# Reading a minibinder interface with an IclR-type protein

The target was an HTH iclR-type domain-containing protein from Pseudomonadota: MSKTIINASAKTLQVLDVLGRNFAGGFSNGELAKATGLSASQVTRHVATLEARGFAERVPDTDRIRMSHRMAQVAVQLLNSLDNAAARAEESKQRLTRT

The starting design was a minibinder of 70 residues: SDDEDEKFEFLMAALVTLINIAKAKIKRSDPEKRKKIRKILRKVRKILKKVLKKFGADELEEFFDDLLDN

Predicted starting complex, target first:
């Protein structure tokens, strides 16, 4: 049970990783299958899991799948937050450095 | 519990997404910014190791190591 869930999660995260490579355009089922090496039916199952969790969504009026807008926004905000913390640490360091 | 599992799954998805964004930024950044982003990714790796161990999901460690290294 636990090992089966973990293995499914790894393949699901593999699909999500591919979706993260093109946030705006998204991917067709066939493109995801090609990029992951999974069958079309496996991709369909993993996309359904990602959609049910709110991690992926359909591009309106198409069959293309993309990372959900909410997930992308959260990830960008988190990275910017971490980047800003790094930038402030760098500013403090540079302010202490003499020329 | 199901609530903790959902939080874990959300965190895993958020970290996959964050790593992809960071890698894209590295490709477009000068050496100084690349260094800053790589420092952030080292912190992310430490967070991942702790969370994966807490949830008994050590098998995902290889997935994230590959993602972070490539």
């Amino acid at each position: 049970m636990s090992k089966t869930i973990i293995n499914a999660s790894a393949k699901t995260l593999q699909v999500l990783d591919v979706l993260g490579r093109n946030f705006a355009g998204g991917f067709s089922n066939g493109e995801l299958a090609k990029a992951t090496g999974l069958s079309a039916s496996q991709v369909t199952r993993h996309v359904a899991t990602l959609e049910a969790r709110g991690f992926a969504e359909r591009v309106p009026d198409t069959d293309r799948i993309r990372m959900s807008h909410r997930m992308a926004q959260v990830a960008v905000q988190l990275l910017n937050s971490l980047d800003n913390a790094a930038a402030r640490a760098e500013e403090s360091k540079q302010r202490l450095t003499r020329t | 519990s199901d609530d903790e599992d959902e939080k874990f799954e959300f965190l895993m998805a958020a970290l996959v997404t964050l790593i992809n964004i960071a890698k894209a930024k590295i490709k477009r950044s000068d050496p100084e910014k690349r260094k800053k982003i790589r420092k952030i990714l080292r912190k992310v790796r430490k967070i991942l190791k702790k969370v994966l161990k807490k949830f008994g999901a050590d098998e995902l460690e290889e997935f994230f190591d590959d993602l972070l290294d490539n």

The site was largely helical. Binder helix 1 lay across a hydrophobic surface that included target Leu13, Phe55, Met71, Ala75 and Leu79, with polar contacts to target Arg53 and Asp17. Binder helix 2 reached target Leu82 and Asp83, while helix 3 ran alongside the target helix bearing Ala10 and Leu13.

Every structure and every effect on binding described here was computed rather than measured. Each mutant was made from the best design so far, the incumbent, and compared with it. Its replacements, all in the binder, were carried forward only if it became the new incumbent.

## Helix 1 and the flanking helices

The first mutant changed glutamate 9 to tryptophan and alanine 22 to tryptophan. Glu9 had formed a salt bridge with target Arg53, and Ala22 had touched target Leu79. The pair was strongly disfavored by the calculation. Trp9 hydrogen-bonded to target Ser9 and lay against Thr12, Leu50, Arg53 and Phe55, while Trp22 found no lasting partner. Binder Ile21 lost target Ala75 and Val76, suggesting that the added bulk shifted the helix, though neither ring could be blamed alone.

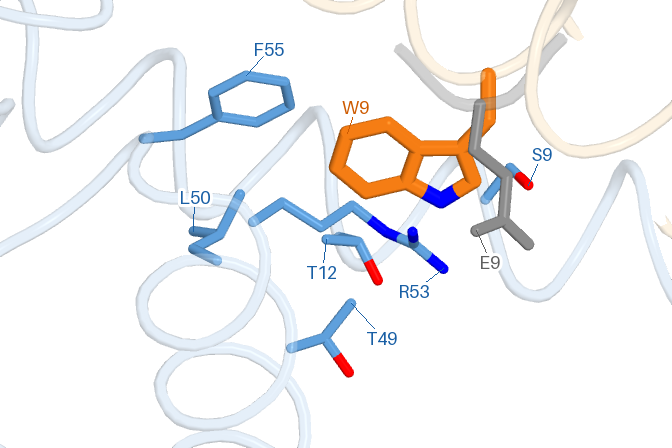
Glutamate 9 to tryptophan, with the old side chain in gray, the new one in orange, and target residues including Ser9, Arg53 and Phe55 in blue. In every panel, a dashed line is a polar contact in that particular model; the text counts only contacts that most of the models share.

On helix 3, phenylalanine 63 to serine replaced a ring that had rested on target Leu13 and Gln14. The mutant was predicted to bind far worse. It could not be placed reliably on the target, so its contacts were unknown. A small hydroxyl group probably could not supply the hydrophobic cover that the ring had provided.

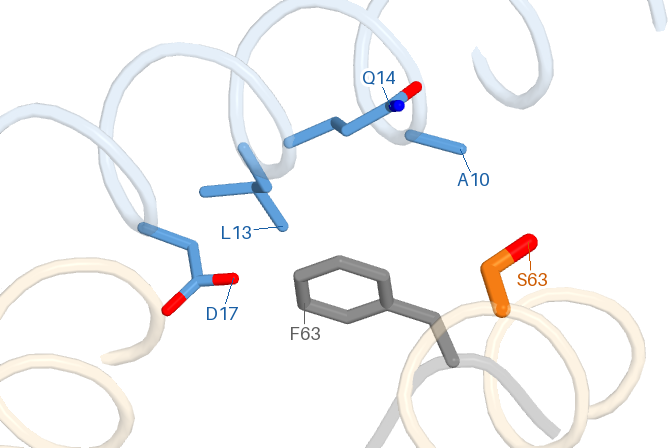
Phenylalanine 63 to serine, superimposed on the earlier pose, near target Leu13, Gln14 and Asp17.

Leucine 60 to phenylalanine altered a neighboring position that had contacted target Ala10 and Leu13. This mutant underperformed in silico. Phe60 kept both partners and added target Ser9, but binder Glu59 lost target Ile6. The ring may have fitted less comfortably than leucine despite reaching farther.

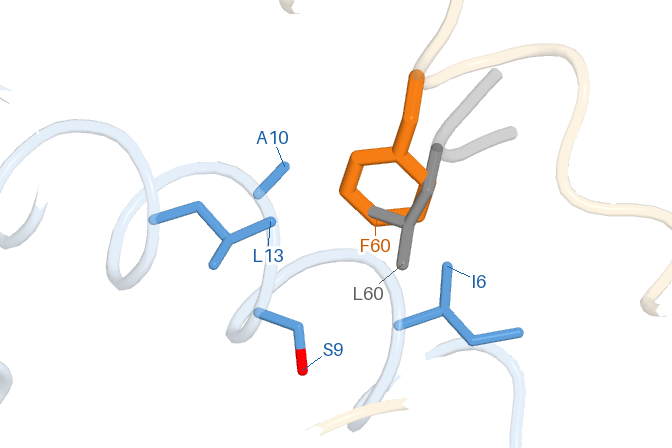
Leucine 60 to phenylalanine beside target Ile6, Ser9, Ala10 and Leu13.

Phenylalanine 10 to histidine was combined with isoleucine 40 to asparagine. Phe10, on helix 1, had touched target Phe55, Met71 and Val74, and Ile40, on helix 2, had touched target Leu82 and Asp83. The result was a poorer predicted binder. His10 retained only target Phe55, and Asn40 hydrogen-bonded to target Asp83 but left Leu82. Both positions gave up hydrophobic contact, for which the new bond apparently did not compensate.

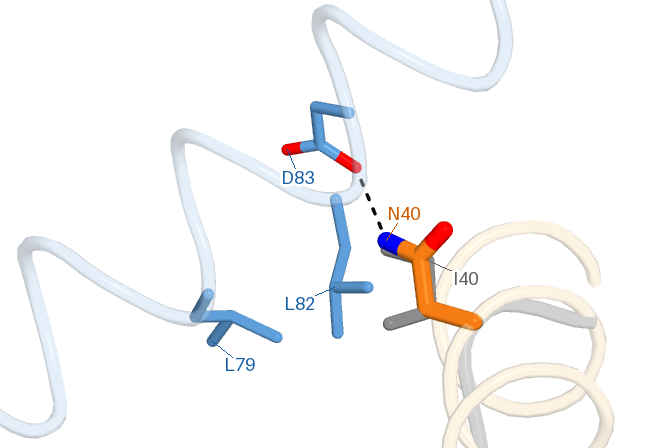
Isoleucine 40 to asparagine near target Leu79, Leu82 and Asp83, with the old binder superimposed on the new pose.

## The surface around target Arg53

Another mutant changed aspartate 5 to glutamate and glutamate 9 to methionine on helix 1. Asp5 had made no persistent contact, whereas Glu9 had paired with target Arg53. The calculation favored this mutant, and it became the incumbent. Met9 lay against target Ser9, Leu13 and Arg53, and Glu5 grazed target Ile5 and Arg53. The original salt bridge was thus dispensable. Flexible methionine may have suited this partly nonpolar surface without the bulk of tryptophan, but its contribution was not separated from that of Glu5.

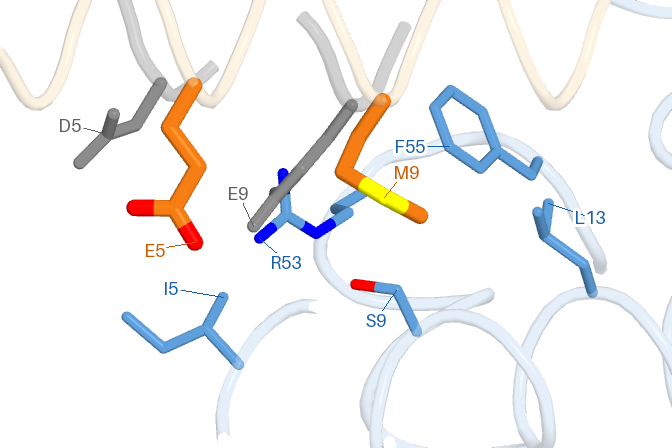
Glutamate 9 to methionine and aspartate 5 to glutamate, with target Ile5, Ser9, Leu13 and Arg53.

One turn along the helix, alanine 13 to tryptophan enlarged a residue that had sat against target Phe55 and Met71. Predicted binding was worse. Trp13 reached a broad patch including target Thr12, Leu16, Leu50 and Arg53, but binder Met9 lost target Leu13 and Arg53, and binder Phe10 lost target Met71. The indole seemed to gain its contacts at its neighbors' expense.

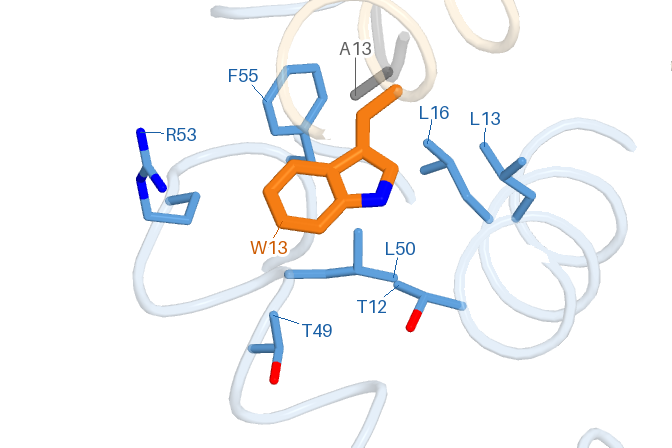
Alanine 13 to tryptophan among target Thr12, Leu13, Leu16, Leu50, Arg53 and Phe55.

## The edges of the site

On helix 2, lysine 43 to alanine shortened a side chain that had leaned on target Leu82. The calculation showed essentially no change, and the incumbent stayed. Ala43 had no stable contact with the target, suggesting that the lysine's contact had contributed little.

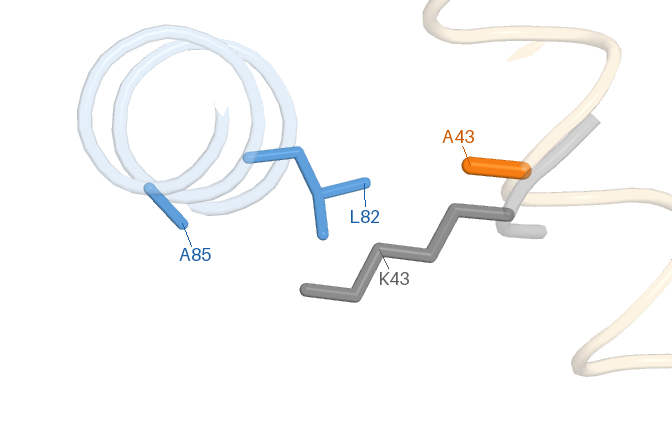
Lysine 43 to alanine near target Leu82 and Ala85.

Phenylalanine 55 to methionine came with leucine 67 to glutamate. The binder's own Phe55, on helix 2, had brushed target Ile6, and Leu67, on helix 3, had just reached target Asp17. This was a much poorer predicted binder. Met55 grazed target Met1, while Glu67 brought its negative charge close to target Asp17. Repulsion between the carboxylates was a plausible contributor, although the loss of either original side chain could also have mattered.

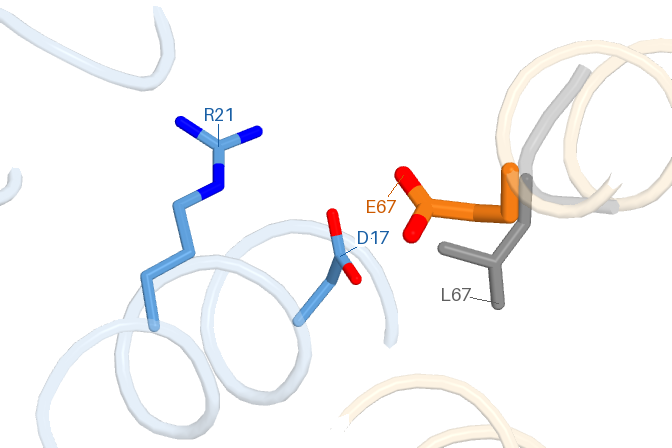
Leucine 67 to glutamate beside target Asp17 and Arg21.

Isoleucine 21 to lysine was paired with leucine 67 to tyrosine. Ile21, on helix 1, had nestled among target Phe23, Ala75 and Leu79, and Leu67 had lightly touched target Asp17. The mutant underperformed badly in silico and yielded no trustworthy arrangement of the complex. Placing a charge in a hydrophobic patch is usually costly, which made Lys21 a suspect, but the ring at position 67 could have been harmful too.

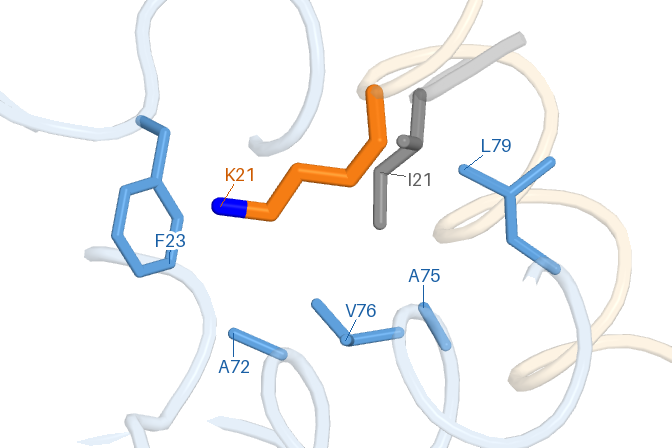
Isoleucine 21 to lysine with target Phe23, Ala72, Ala75, Val76 and Leu79.

## The middle of helix 1

Alanine 14 to serine added a hydroxyl to a residue in glancing contact with target Met71, Val74 and Ala75. The replacement was disfavored by the calculation. Ser14 touched target Phe55, while binder Phe10, Thr17 and Leu60 lost target Val74, Ala75 and Leu13, respectively. These nonpolar surroundings probably offered the hydroxyl little in return for leaving water.

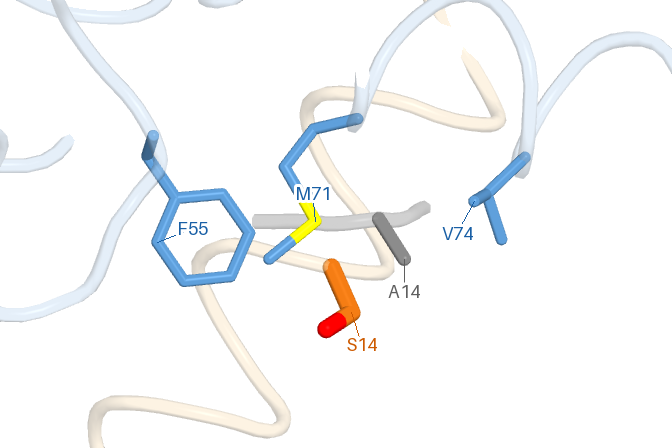
Alanine 14 to serine near target Phe55, Met71 and Val74.

The next mutant changed threonine 17 to proline and leucine 18 to alanine. Thr17 had contacted target Met67, Met71 and Ala75, and Leu18 had covered target Leu78 and Leu79. It was predicted to bind much worse. Pro17 kept the threonine's partners, but Ala18 reached only target Ala75. Proline lacks the backbone NH that a helix uses for hydrogen bonding, so helix strain, lost leucine contacts or both could have been responsible.

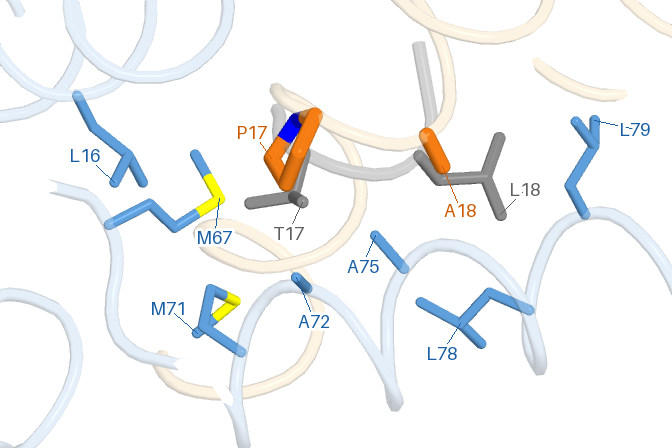
Threonine 17 to proline and leucine 18 to alanine, facing target Met67, Met71, Ala75, Leu78 and Leu79.

Asparagine 20 to histidine replaced a residue that had hydrogen-bonded to target Asp17 and touched Gly20. This mutant outperformed the incumbent in silico and took its place. His20 bonded to both the side chain and the backbone of target Asp17 and rested against target Gly20 and Met67. The imidazole likely helped by preserving the polar interaction while adding a flat surface for packing, though contacts also shifted elsewhere along helix 1.

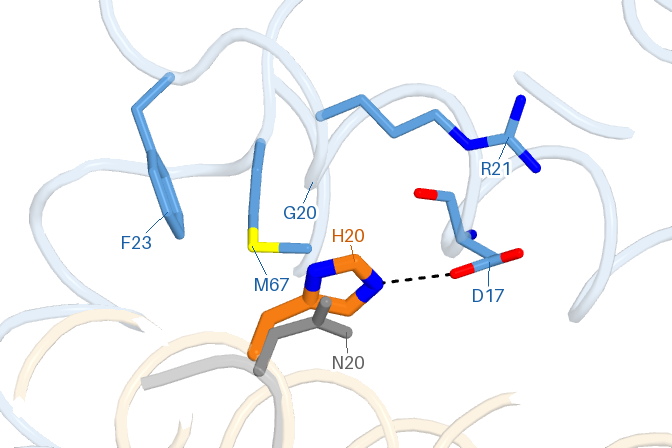
Asparagine 20 to histidine with target Asp17, Gly20, Phe23 and Met67.

Leucine 18 to threonine was then combined with histidine 20 to arginine. In this incumbent, Leu18 had touched target Ala75 and Leu79, and His20 had bonded to target Asp17. Predicted binding was about the same, and neither replacement was kept. Thr18 contacted target Leu78 and Leu79, while Arg20 formed a salt bridge with target Asp17 but approached the positive target Arg21. Attraction and repulsion may have offset each other, as may the two replacements.

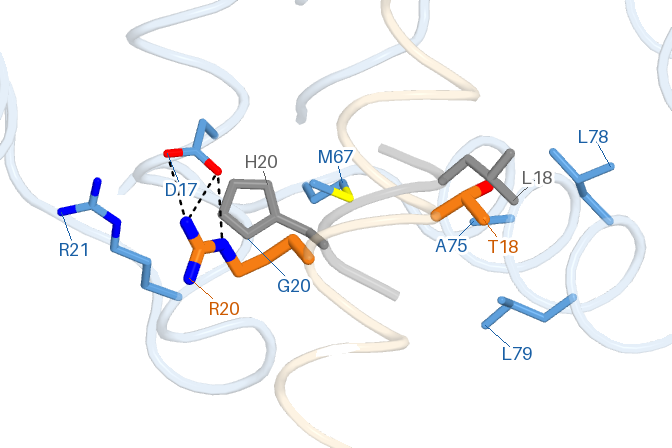
Histidine 20 to arginine and leucine 18 to threonine, with target Asp17, Arg21, Leu78 and Leu79.

Histidine 20 to leucine came with isoleucine 21 to arginine. His20 had engaged target Asp17, Gly20 and Met67, and Ile21 had lain among target Phe23, Ala72, Ala75 and Val76. The calculation heavily disfavored the pair and gave no reliable placement. Leucine's side chain could not hydrogen-bond to aspartate, and arginine would have brought charge to a nonpolar patch. Either mismatch might have explained the result.

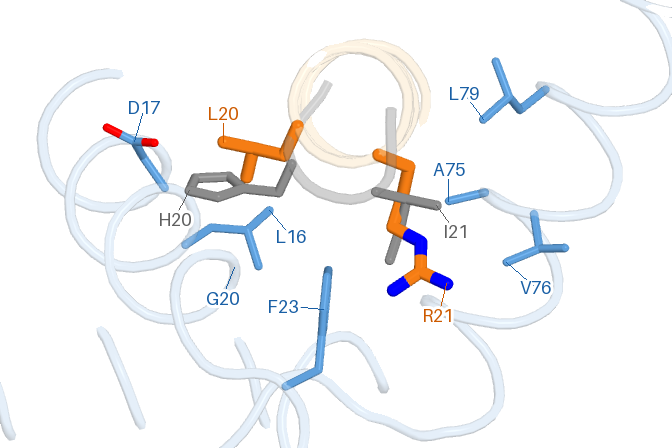
Histidine 20 to leucine and isoleucine 21 to arginine, near target Asp17, Phe23, Ala75 and Val76.

## Helix 3 beside target Leu13 and Asp17

Leucine 67 to phenylalanine changed only the residue that had skimmed target Asp17. The mutant was a far poorer predicted binder. Phe67 lay against target Asp17, and binder Leu60 lost target Leu13 while gaining Ile6. These modest shifts did not readily explain so large an effect. Together with the glutamate and tyrosine mutants, the result suggested that leucine mattered here more than its light contact implied.

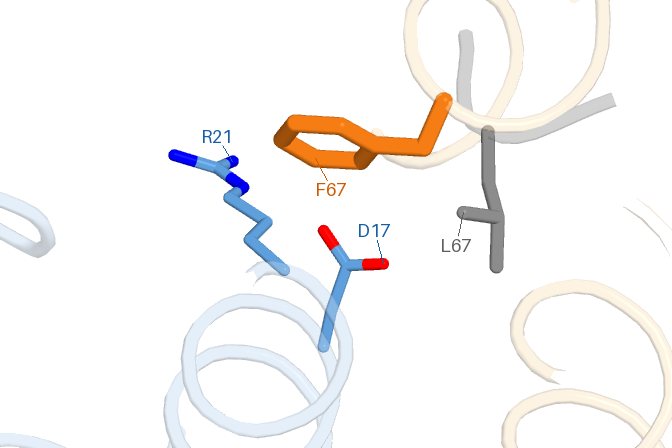
Leucine 67 to phenylalanine beside target Asp17 and Arg21.

Phenylalanine 64 to valine replaced a ring that had contacted target Leu13. This mutant was predicted to bind better and became the incumbent. Val64 itself made no lasting contact with the target. On helix 1, however, Glu5 gained a salt bridge with target Arg53, Met9 regained that same residue, and Glu4 reached target Met1, while some other contacts lapsed. The smaller side chain may have let the helices settle differently, but the local contacts did not explain the gain.

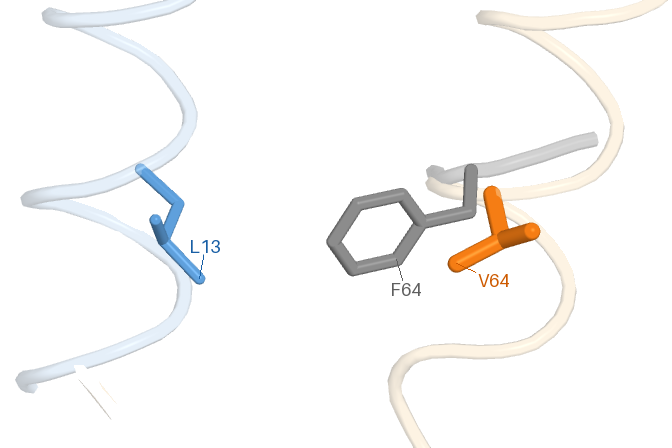
Phenylalanine 64 to valine near target Leu13.

## The interface as a whole

The best design carried aspartate 5 to glutamate, glutamate 9 to methionine, asparagine 20 to histidine and phenylalanine 64 to valine. It was a far better predicted binder than the starting design, and its interface was modelled with confidence.

Its sequence was: SDDEEEKFMFLMAALVTLIHIAKAKIKRSDPEKRKKIRKILRKVRKILKKVLKKFGADELEEFVDDLLDN

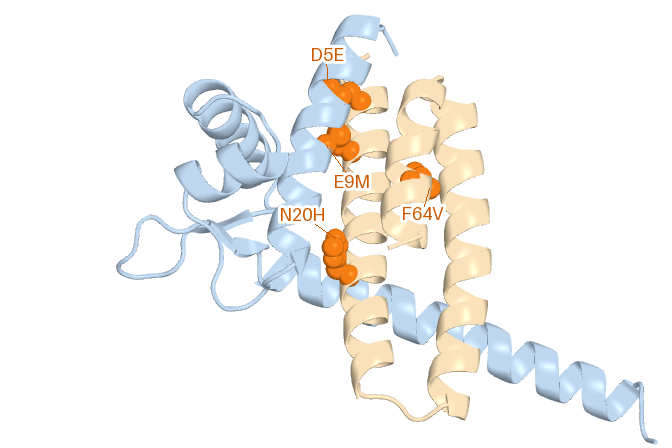
The final complex, with the target in pale blue, the binder in pale orange, and side chains that differ from the start as orange spheres.

The predictions favored a largely hydrophobic face on binder helix 1, built from Met9, Phe10, Thr17, Leu18 and Ile21, with small alanines at positions 13 and 14. Binder Ile40, Leu60 and the aromatic Phe63 supported it from the flanking helices. Leucine was preferred at position 67, and valine over phenylalanine at 64. Polar side chains fitted where the target offered partners, with binder His20 hydrogen-bonding to target Asp17 and binder Glu5 pairing with target Arg53.

Single replacements argued against larger rings at binder positions 13, 60 and 67 and against serine at 14 or 63. With less certainty, paired replacements argued against tryptophan at 9 or 22, polar residues at 10 or 40, proline at 17, positive charge at 21 and negative charge beside target Asp17. Overall, the calculation favored side chains that matched the local size and polarity of the site over those that simply touched more of it.